# Minibinder replacements against an octopus cystatin-B-like protein

The target is a cystatin-B-like protein from octopus, possibly a single domain of it. Its site combines the N-terminal segment, a strand-and-loop region, a second loop and the edge of a helix. All structures and binding outcomes here are computed from modelled interfaces, and none is measured.

Target sequence: MPLCGGLSDKKDITDEVKNLCDELKQKMEEKLGKKFKEFEALHFKQQLVSGMNYFVKIHVGSEECVHARIYQPFSDGVELTSIKGSMACADEIEYF

Starting binder, 88 residues: MKRREKRRKIYKKINKNIVEMVEDTKEFRDYLKRLDEEELREELREYFEQVFKYFVKDPDERRELAEEIEKEAKRFAKFLKKVLKKNQ

This is the structural model for those sequences.
Amino acid sequence: MPLCGGLSDKKDITDEVKNLCDELKQKMEEKLGKKFKEFEALHFKQQLVSGMNYFVKIHVGSEECVHARIYQPFSDGVELTSIKGSMACADEIEYF
Amino acid sequence: MKRREKRRKIYKKINKNIVEMVEDTKEFRDYLKRLDEEELREELREYFEQVFKYFVKDPDERRELAEEIEKEAKRFAKFLKKVLKKNQ
């Protein structure tokens, strides 16, 4: 599909994306088997699909970040597609 | 009636998402800038079709949809060319 692109440039966090992360926080903790001491979404990249994919860098404590892949369809709902734990906060967001 | 209103909401969401990608993604913006208006209309038509095949299964509704998609793709292609000119 020609309009499906690669990842966007880095975007500063918005309230909309922050709210998606907050909604999915518990699922992120379940997948990683731990509770986050902090939870602050920093920035993200997005990808046009049949909806939108968000790749979000989230600070979760000390020098630790996680990268979450979130799918928002055109219908209602939002899904946590996958998560990369134990990232350095300097690690650049890459497709996964 | 309710089906058309649901589709109008989806078109609005699609258009918003595409504009965001144009604003936020150099590669996507540069690709679209290379297309003339007719090429852009065809790209949008294909995208709308792929999106709506998940929501529209009834054969009669799919025939209605084909004409609607053509109209919307034409309309949005014009609008998007203006947006692309502003985003040098």
């Amino acid at each position: 599909m020609p309009l499906c692109g690669g990842l966007s440039d880095k975007k500063d966090i918005t309230d909309e994306v922050k709210n998606l992360c907050d909604e999915l926080k518990q699922k992120m903790e379940e997948k990683l088997g731990k509770k986050f001491k902090e939870f602050e979404a920093l920035h993200f990249k997005q990808q046009l699909v049949s909806g939108m994919n968000y790749f979000v860098k989230i600070h979760v404590g000390s020098e630790e970040c996680v990268h979450a892949r979130i799918y928002q369809p055109f219908s209602d709902g939002v899904e946590l597609t996958s998560i990369k734990g134990s990232m350095a906060c300097a690690d650049e967001i890459e497709y996964f | 009636m309710k089906r058309r209103e649901k589709r109008r909401k989806i078109y609005k969401k699609i258009n918003k998402n595409i504009v965001e990608m144009v604003e936020d993604t150099k590669e996507f913006r540069d690709y679209l800038k290379r297309l003339d208006e007719e090429e852009l209309r065809e790209e949008l038509r294909e995208y709308f079709e792929q999106v709506f095949k998940y929501f529209v299964k009834d054969p009669d509704e799919r025939r209605e949809l084909a004409e609607e998609i053509e109209k919307e793709a034409k309309r949005f292609a014009k609008f998007l060319k203006k947006v692309l000119k502003k985003n040098q």

The binder's first helix lies against target Phe74, Met52, Leu48 and Gln46, and forms salt bridges with target Glu16 and Lys11. Its second and third helices cover target Leu3, and the third also reaches target Val49, Phe74 and Ser75. Each mutant is made from the running best, initially this design, and compared with it.

## E20Q + T25H + L44E

When introduced into this binder, E20Q + T25H + L44E is predicted to impair binding severely. Binder Thr25, in a loop, originally rests on target Ser8, while binder Glu20 grazes target Gln46 and Met52, and binder Leu44 grazes target Leu3. The mutant has no reliable pose. A charge beside target Leu3 or a bulky ring beside target Ser8 could be responsible.

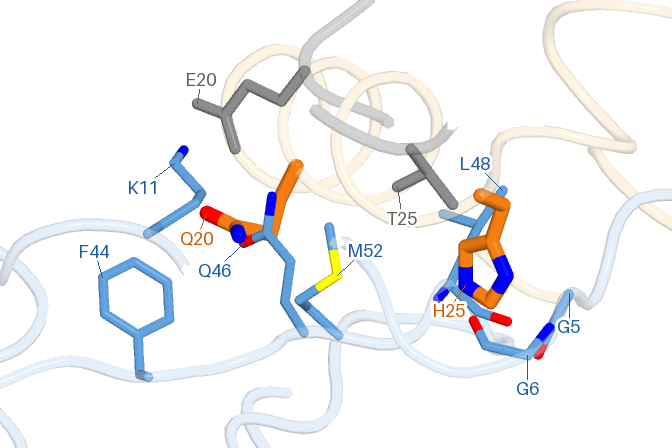
T25H and E20Q near target Lys11, Gln46 and Met52, laid onto the earlier design's pose, with old side chains gray, new ones orange and target residues blue. Dashes in these pictures mark polar contacts in a single prediction; the discussion ignores those that don't recur across predictions.

## I18M

Our model estimates that I18M diminishes binding. Binder Ile18, in the first helix, only brushes target Leu3 and Leu48. Methionine stays hydrophobic but is longer and more flexible. Its placement in this background is uncertain, so the contacts do not explain the loss.

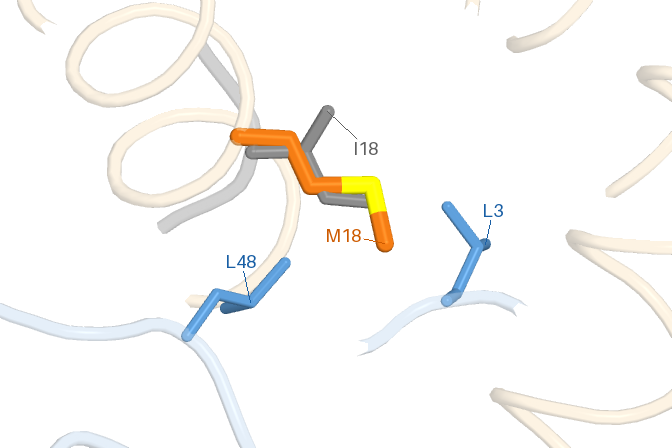
I18M beside target Leu3 and Leu48.

## K13N

If K13N is tested, it is expected to come out far behind the running best. Binder Lys13, in the first helix, lies against target Phe74, and no dependable pose emerges with asparagine. Lysine's long carbon chain probably covers the ring in a way that a short, polar side chain cannot.

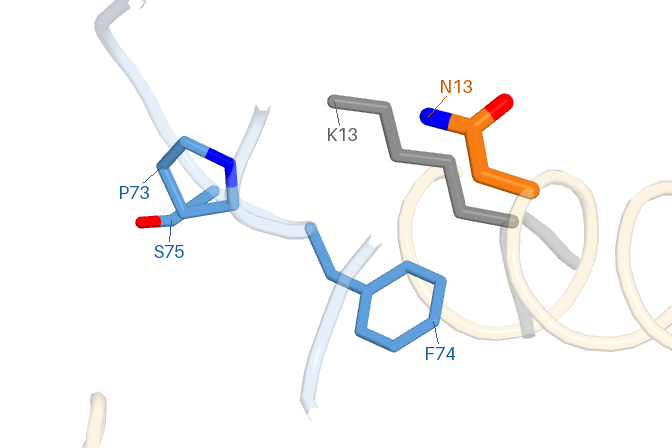
K13N near target Pro73, Phe74 and Ser75.

## E20Q + M21F + L32K

For E20Q + M21F + L32K, the computed call is much worse. Binder Met21 nestles among target Gln46, Gln47, Leu48 and Met52, whereas binder Glu20 and Leu32 are peripheral, the latter just reaching target Leu3. The mutant cannot be placed confidently. A rigid ring may fit poorly where methionine can bend, though no replacement here is isolated.

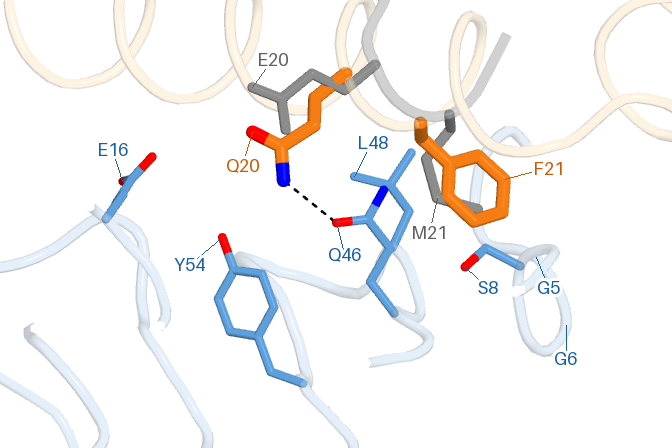
M21F and E20Q near target Gln46, Leu48 and Tyr54.

## D24N + T25S + F28A

Introducing D24N + T25S + F28A is predicted to weaken binding sharply. Binder Asp24 has a salt bridge to target Lys11 and hydrogen bonds to target Gln46 and the Asp9 backbone. Binder Thr25 meets target Ser8, and binder Phe28, in the second helix, covers target Leu3 and Leu48. The new pose is unresolved, and losing the ring's hydrophobic surface is a plausible cause.

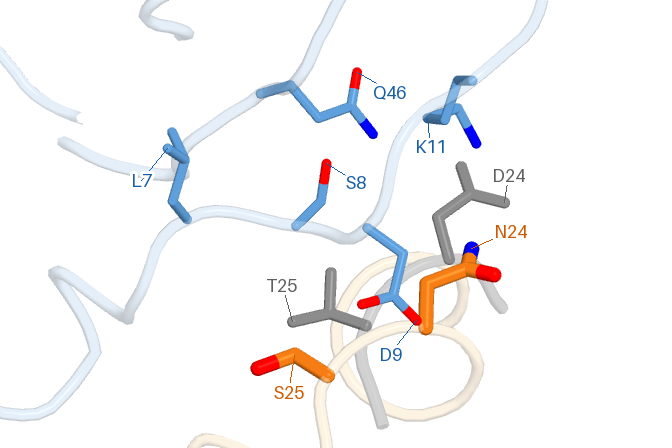
D24N and T25S near target Ser8, Asp9, Lys11 and Gln46.

## K13Y + N17Q + L44I

Our model estimates that K13Y + N17Q + L44I greatly reduces binding. Beforehand, binder Lys13 contacts target Phe74, binder Asn17 contacts target Met52, and binder Leu44 skims target Leu3. Afterwards there is no trustworthy pose. The larger side chains at binder positions 13 and 17 might crowd the interface, but their effects cannot be separated.

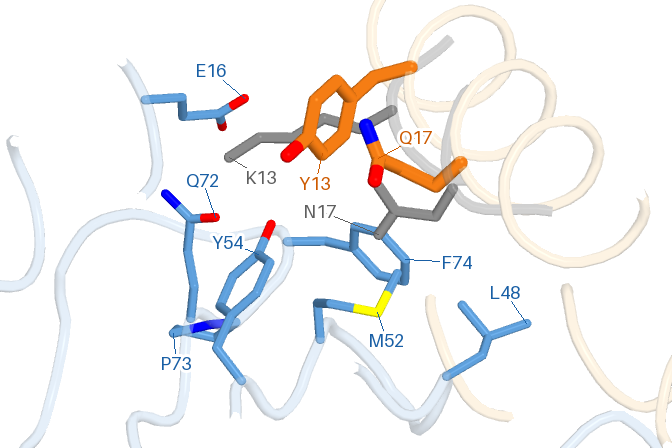
N17Q and K13Y near target Met52, Tyr54 and Phe74.

## D24G + F28R + L32A

If tested, D24G + F28R + L32A is expected to trail the running best by a wide margin. It removes the binder's Asp24 side chain, trims its Leu32 near target Leu3, and puts a charge where its Phe28 covers target Leu3 and Leu48. No convincing pose results. Arginine seems ill suited to those leucines, although the other replacements confound that reading.

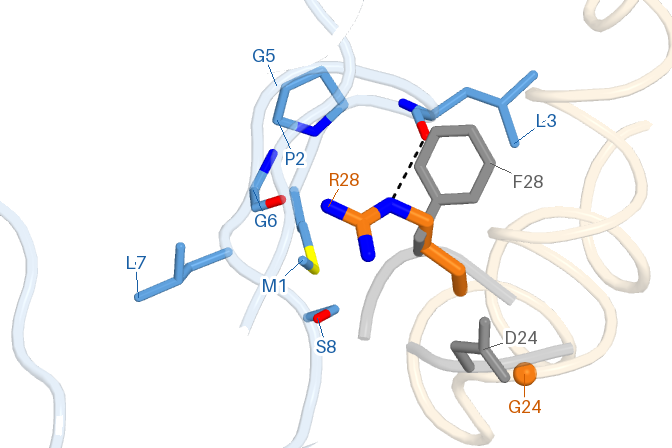
F28R and D24G near target Leu3, Leu7 and Ser8.

## V51L

For V51L, the predicted call is far worse. Binder Val51, in the third helix, sits against target Phe74, and the leucine mutant finds no clear pose. Both residues are hydrophobic, which suggests a problem of shape: leucine may reach too far for this space.

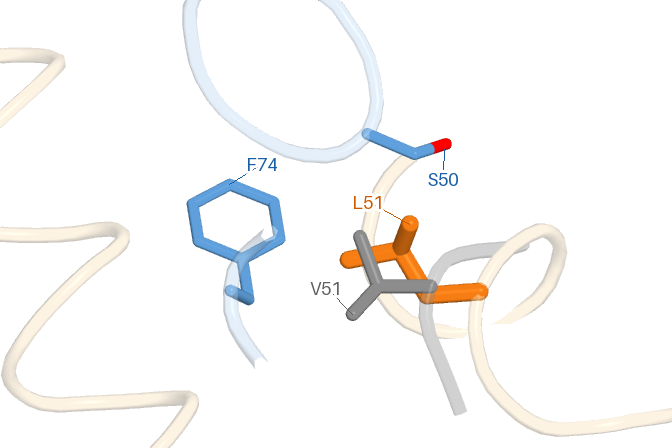
V51L beside target Ser50 and Phe74.

## I14E + L44T + F55L

In this binder, I14E + L44T + F55L is predicted to damage binding badly. Binder Ile14 and Phe55 originally meet target Phe74 and Ser75 respectively, with binder Leu44 at the edge of target Leu3. The mutant's pose is uncertain. Every replacement gives up nonpolar surface, and a carboxylate against target Phe74 may be especially costly.

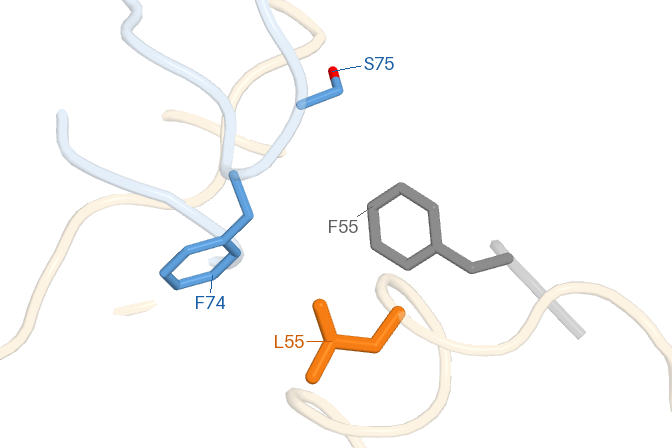
F55L near target Phe74 and Ser75, laid onto the earlier design's pose.

## D24R + Y47P + Q50V

Our model estimates that D24R + Y47P + Q50V lowers binding drastically. Binder Tyr47 spans target Met1, Leu3, Leu48 and Val49 and hydrogen-bonds to the Val49 backbone, while binder Gln50 touches target Met1. No reliable pose remains. Proline removes the ring and may distort the third helix, and binder Arg24 could repel target Lys11.

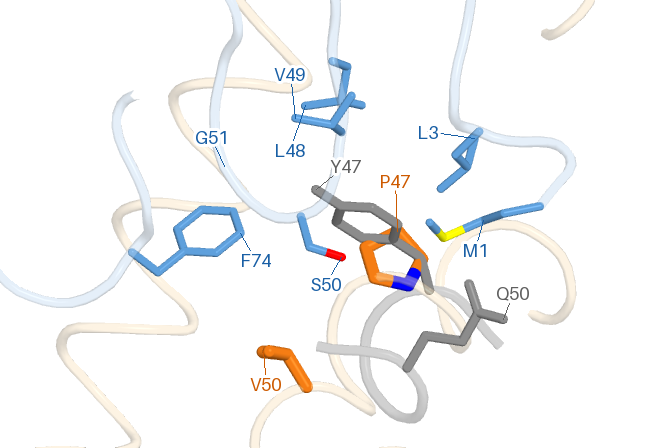
Y47P and Q50V near target Met1, Leu3, Leu48 and Val49, laid onto the earlier design's pose.

## E43F

If E43F is tested, it is expected to finish well behind the running best. Binder Glu43, in the third helix, leans on target Pro2 and Leu3, and the phenylalanine mutant cannot be positioned with confidence. Although these neighbors are nonpolar, there may be too little room for a ring.

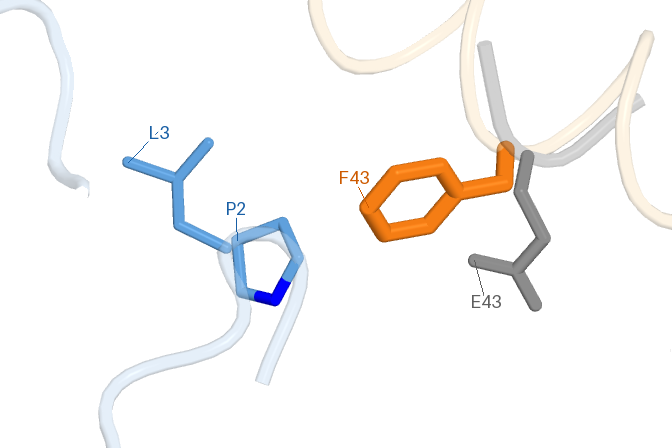
E43F beside target Pro2 and Leu3.

## D24G

For D24G alone, the computed call is better. Binder position 24, at the end of the first helix, loses its side-chain contacts with target Lys11 and Gln46 but keeps the backbone hydrogen bond to target Asp9. Binder Lys13 gains a salt bridge to target Glu16, and binder Tyr47 reaches target Cys4. Glycine may let the binder settle more comfortably, which points to the other replacements in the earlier D24G combination. This mutant becomes the running best.

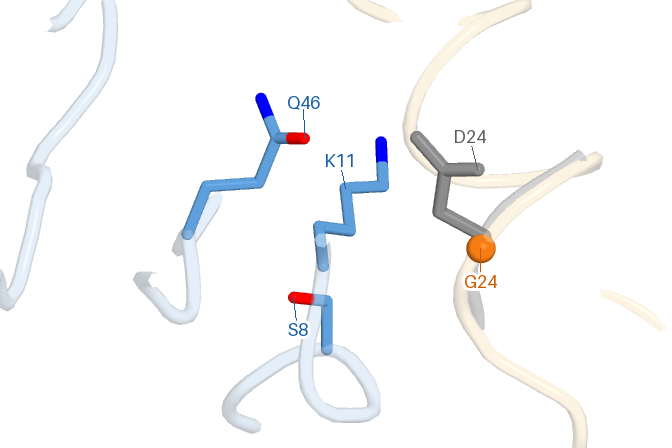
D24G near target Ser8, Lys11 and Gln46.

## K6R + I18M + T25S

When added to the D24G binder, K6R + I18M + T25S is predicted to improve binding. Binder position 6 makes no lasting target contact either way, Ser25 keeps the contact with target Ser8, and Met18 now rests properly on target Leu48. Binder Lys13 trades its salt bridge for a hydrogen bond to the target Phe74 backbone. Binder Asn17 bonds to the target Gly51 backbone, and binder Tyr31 meets target Leu3.

Since I18M alone scores worse in the starting design, any benefit from it presumably depends on context. No single replacement can be credited, and all three are carried forward.

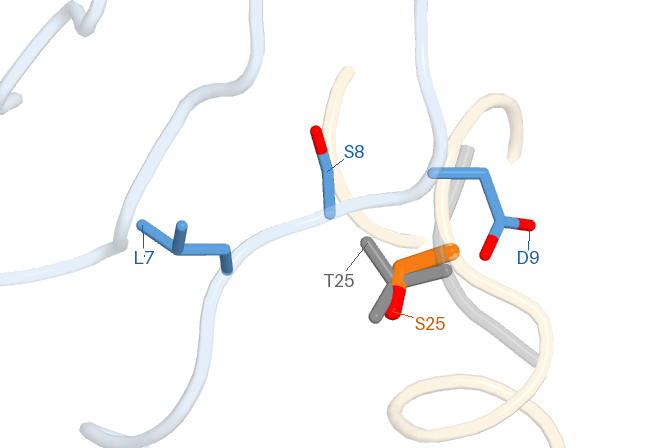
T25S near target Leu7, Ser8 and Asp9.

## F28A

Our model estimates that F28A strongly diminishes binding. Alanine is too short to cover target Leu3 and Leu48 as binder Phe28 does, and the pose is no longer well defined. This isolated replacement supports the inference that losing the ring also hurts the earlier F28A and F28R combinations.

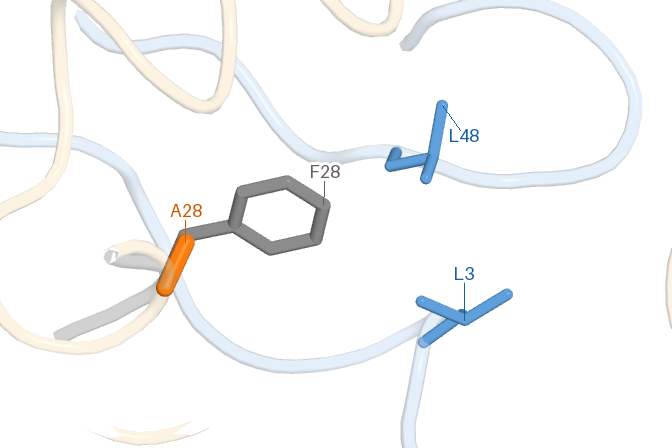
F28A near target Leu3 and Leu48, laid onto the earlier design's pose.

## E43W

If tested, E43W is expected to fall behind the running best. Binder Trp43 gives up glutamate's contacts with target Pro2 and Leu3 and only grazes target Cys4 and Leu48. Binder Met21 gains target Gln47, but binder Leu44 and Tyr47 both lose target Leu3. As with E43F, a ring here seems to disturb the fit of the target's N-terminus.

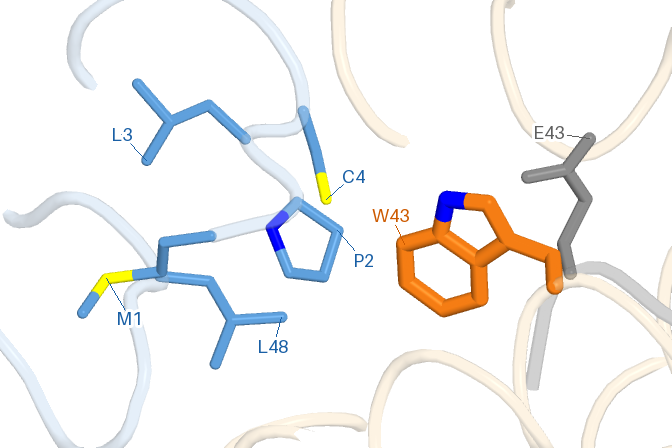
E43W near target Pro2, Leu3, Cys4 and Leu48.

## K9R

For K9R, the predicted call is no real difference. Neither lysine nor arginine at this first-helix position of the binder holds a target contact, and the charge is unchanged, which fits a neutral result. The replacement is not kept.

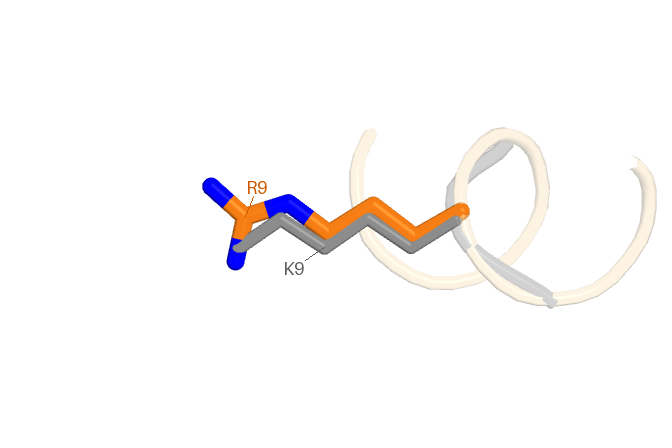
K9R, with no target residue close enough to be drawn.

## The final design

The best design carries K6R + I18M + D24G + T25S. It has a confidently modelled interface and is predicted to bind far better than the starting design.

Final sequence: MKRRERRRKIYKKINKNMVEMVEGSKEFRDYLKRLDEEELREELREYFEQVFKYFVKDPDERRELAEEIEKEAKRFAKFLKKVLKKNQ

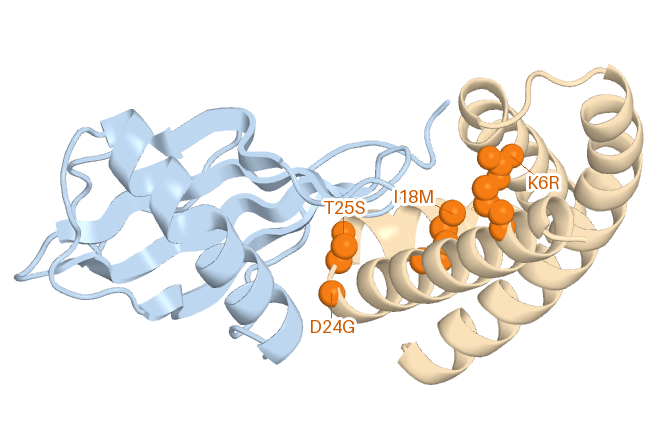
The final complex, with the target pale blue, the binder pale orange and side chains that differ from the start as orange spheres.

## What the target wants from a binder

The predictions favor nonpolar cover for two target patches. Around target Leu3 and Leu48, the binder uses aromatic Phe28, Tyr31 and Tyr47, supported by Leu44 and flexible Met18 and Met21. Around target Phe74, it uses Ile10, Ile14, Phe55, compact Val51 and the long chain of Lys13. Single replacements support keeping binder Lys13, Phe28, Glu43 and Val51, while the case for the others rests on contacts and combined mutants.

The favored polar contacts often involve the target's backbone: binder Lys13 bonds to target Phe74, binder Asn17 to target Gly51, and binder Tyr47 to target Val49. Binder Lys16 supplies a positive charge for target Glu16. Near target Ser8 and Asp9, the predictions favor glycine at binder position 24, even at the cost of a salt bridge, and accept serine or threonine at 25.

The models argue against shrinking binder Phe28, shortening Lys13 to asparagine, enlarging Val51 or putting a ring at binder position 43. Charges in the nonpolar patches and proline in the third helix also look unfavorable, though they appear only in combinations.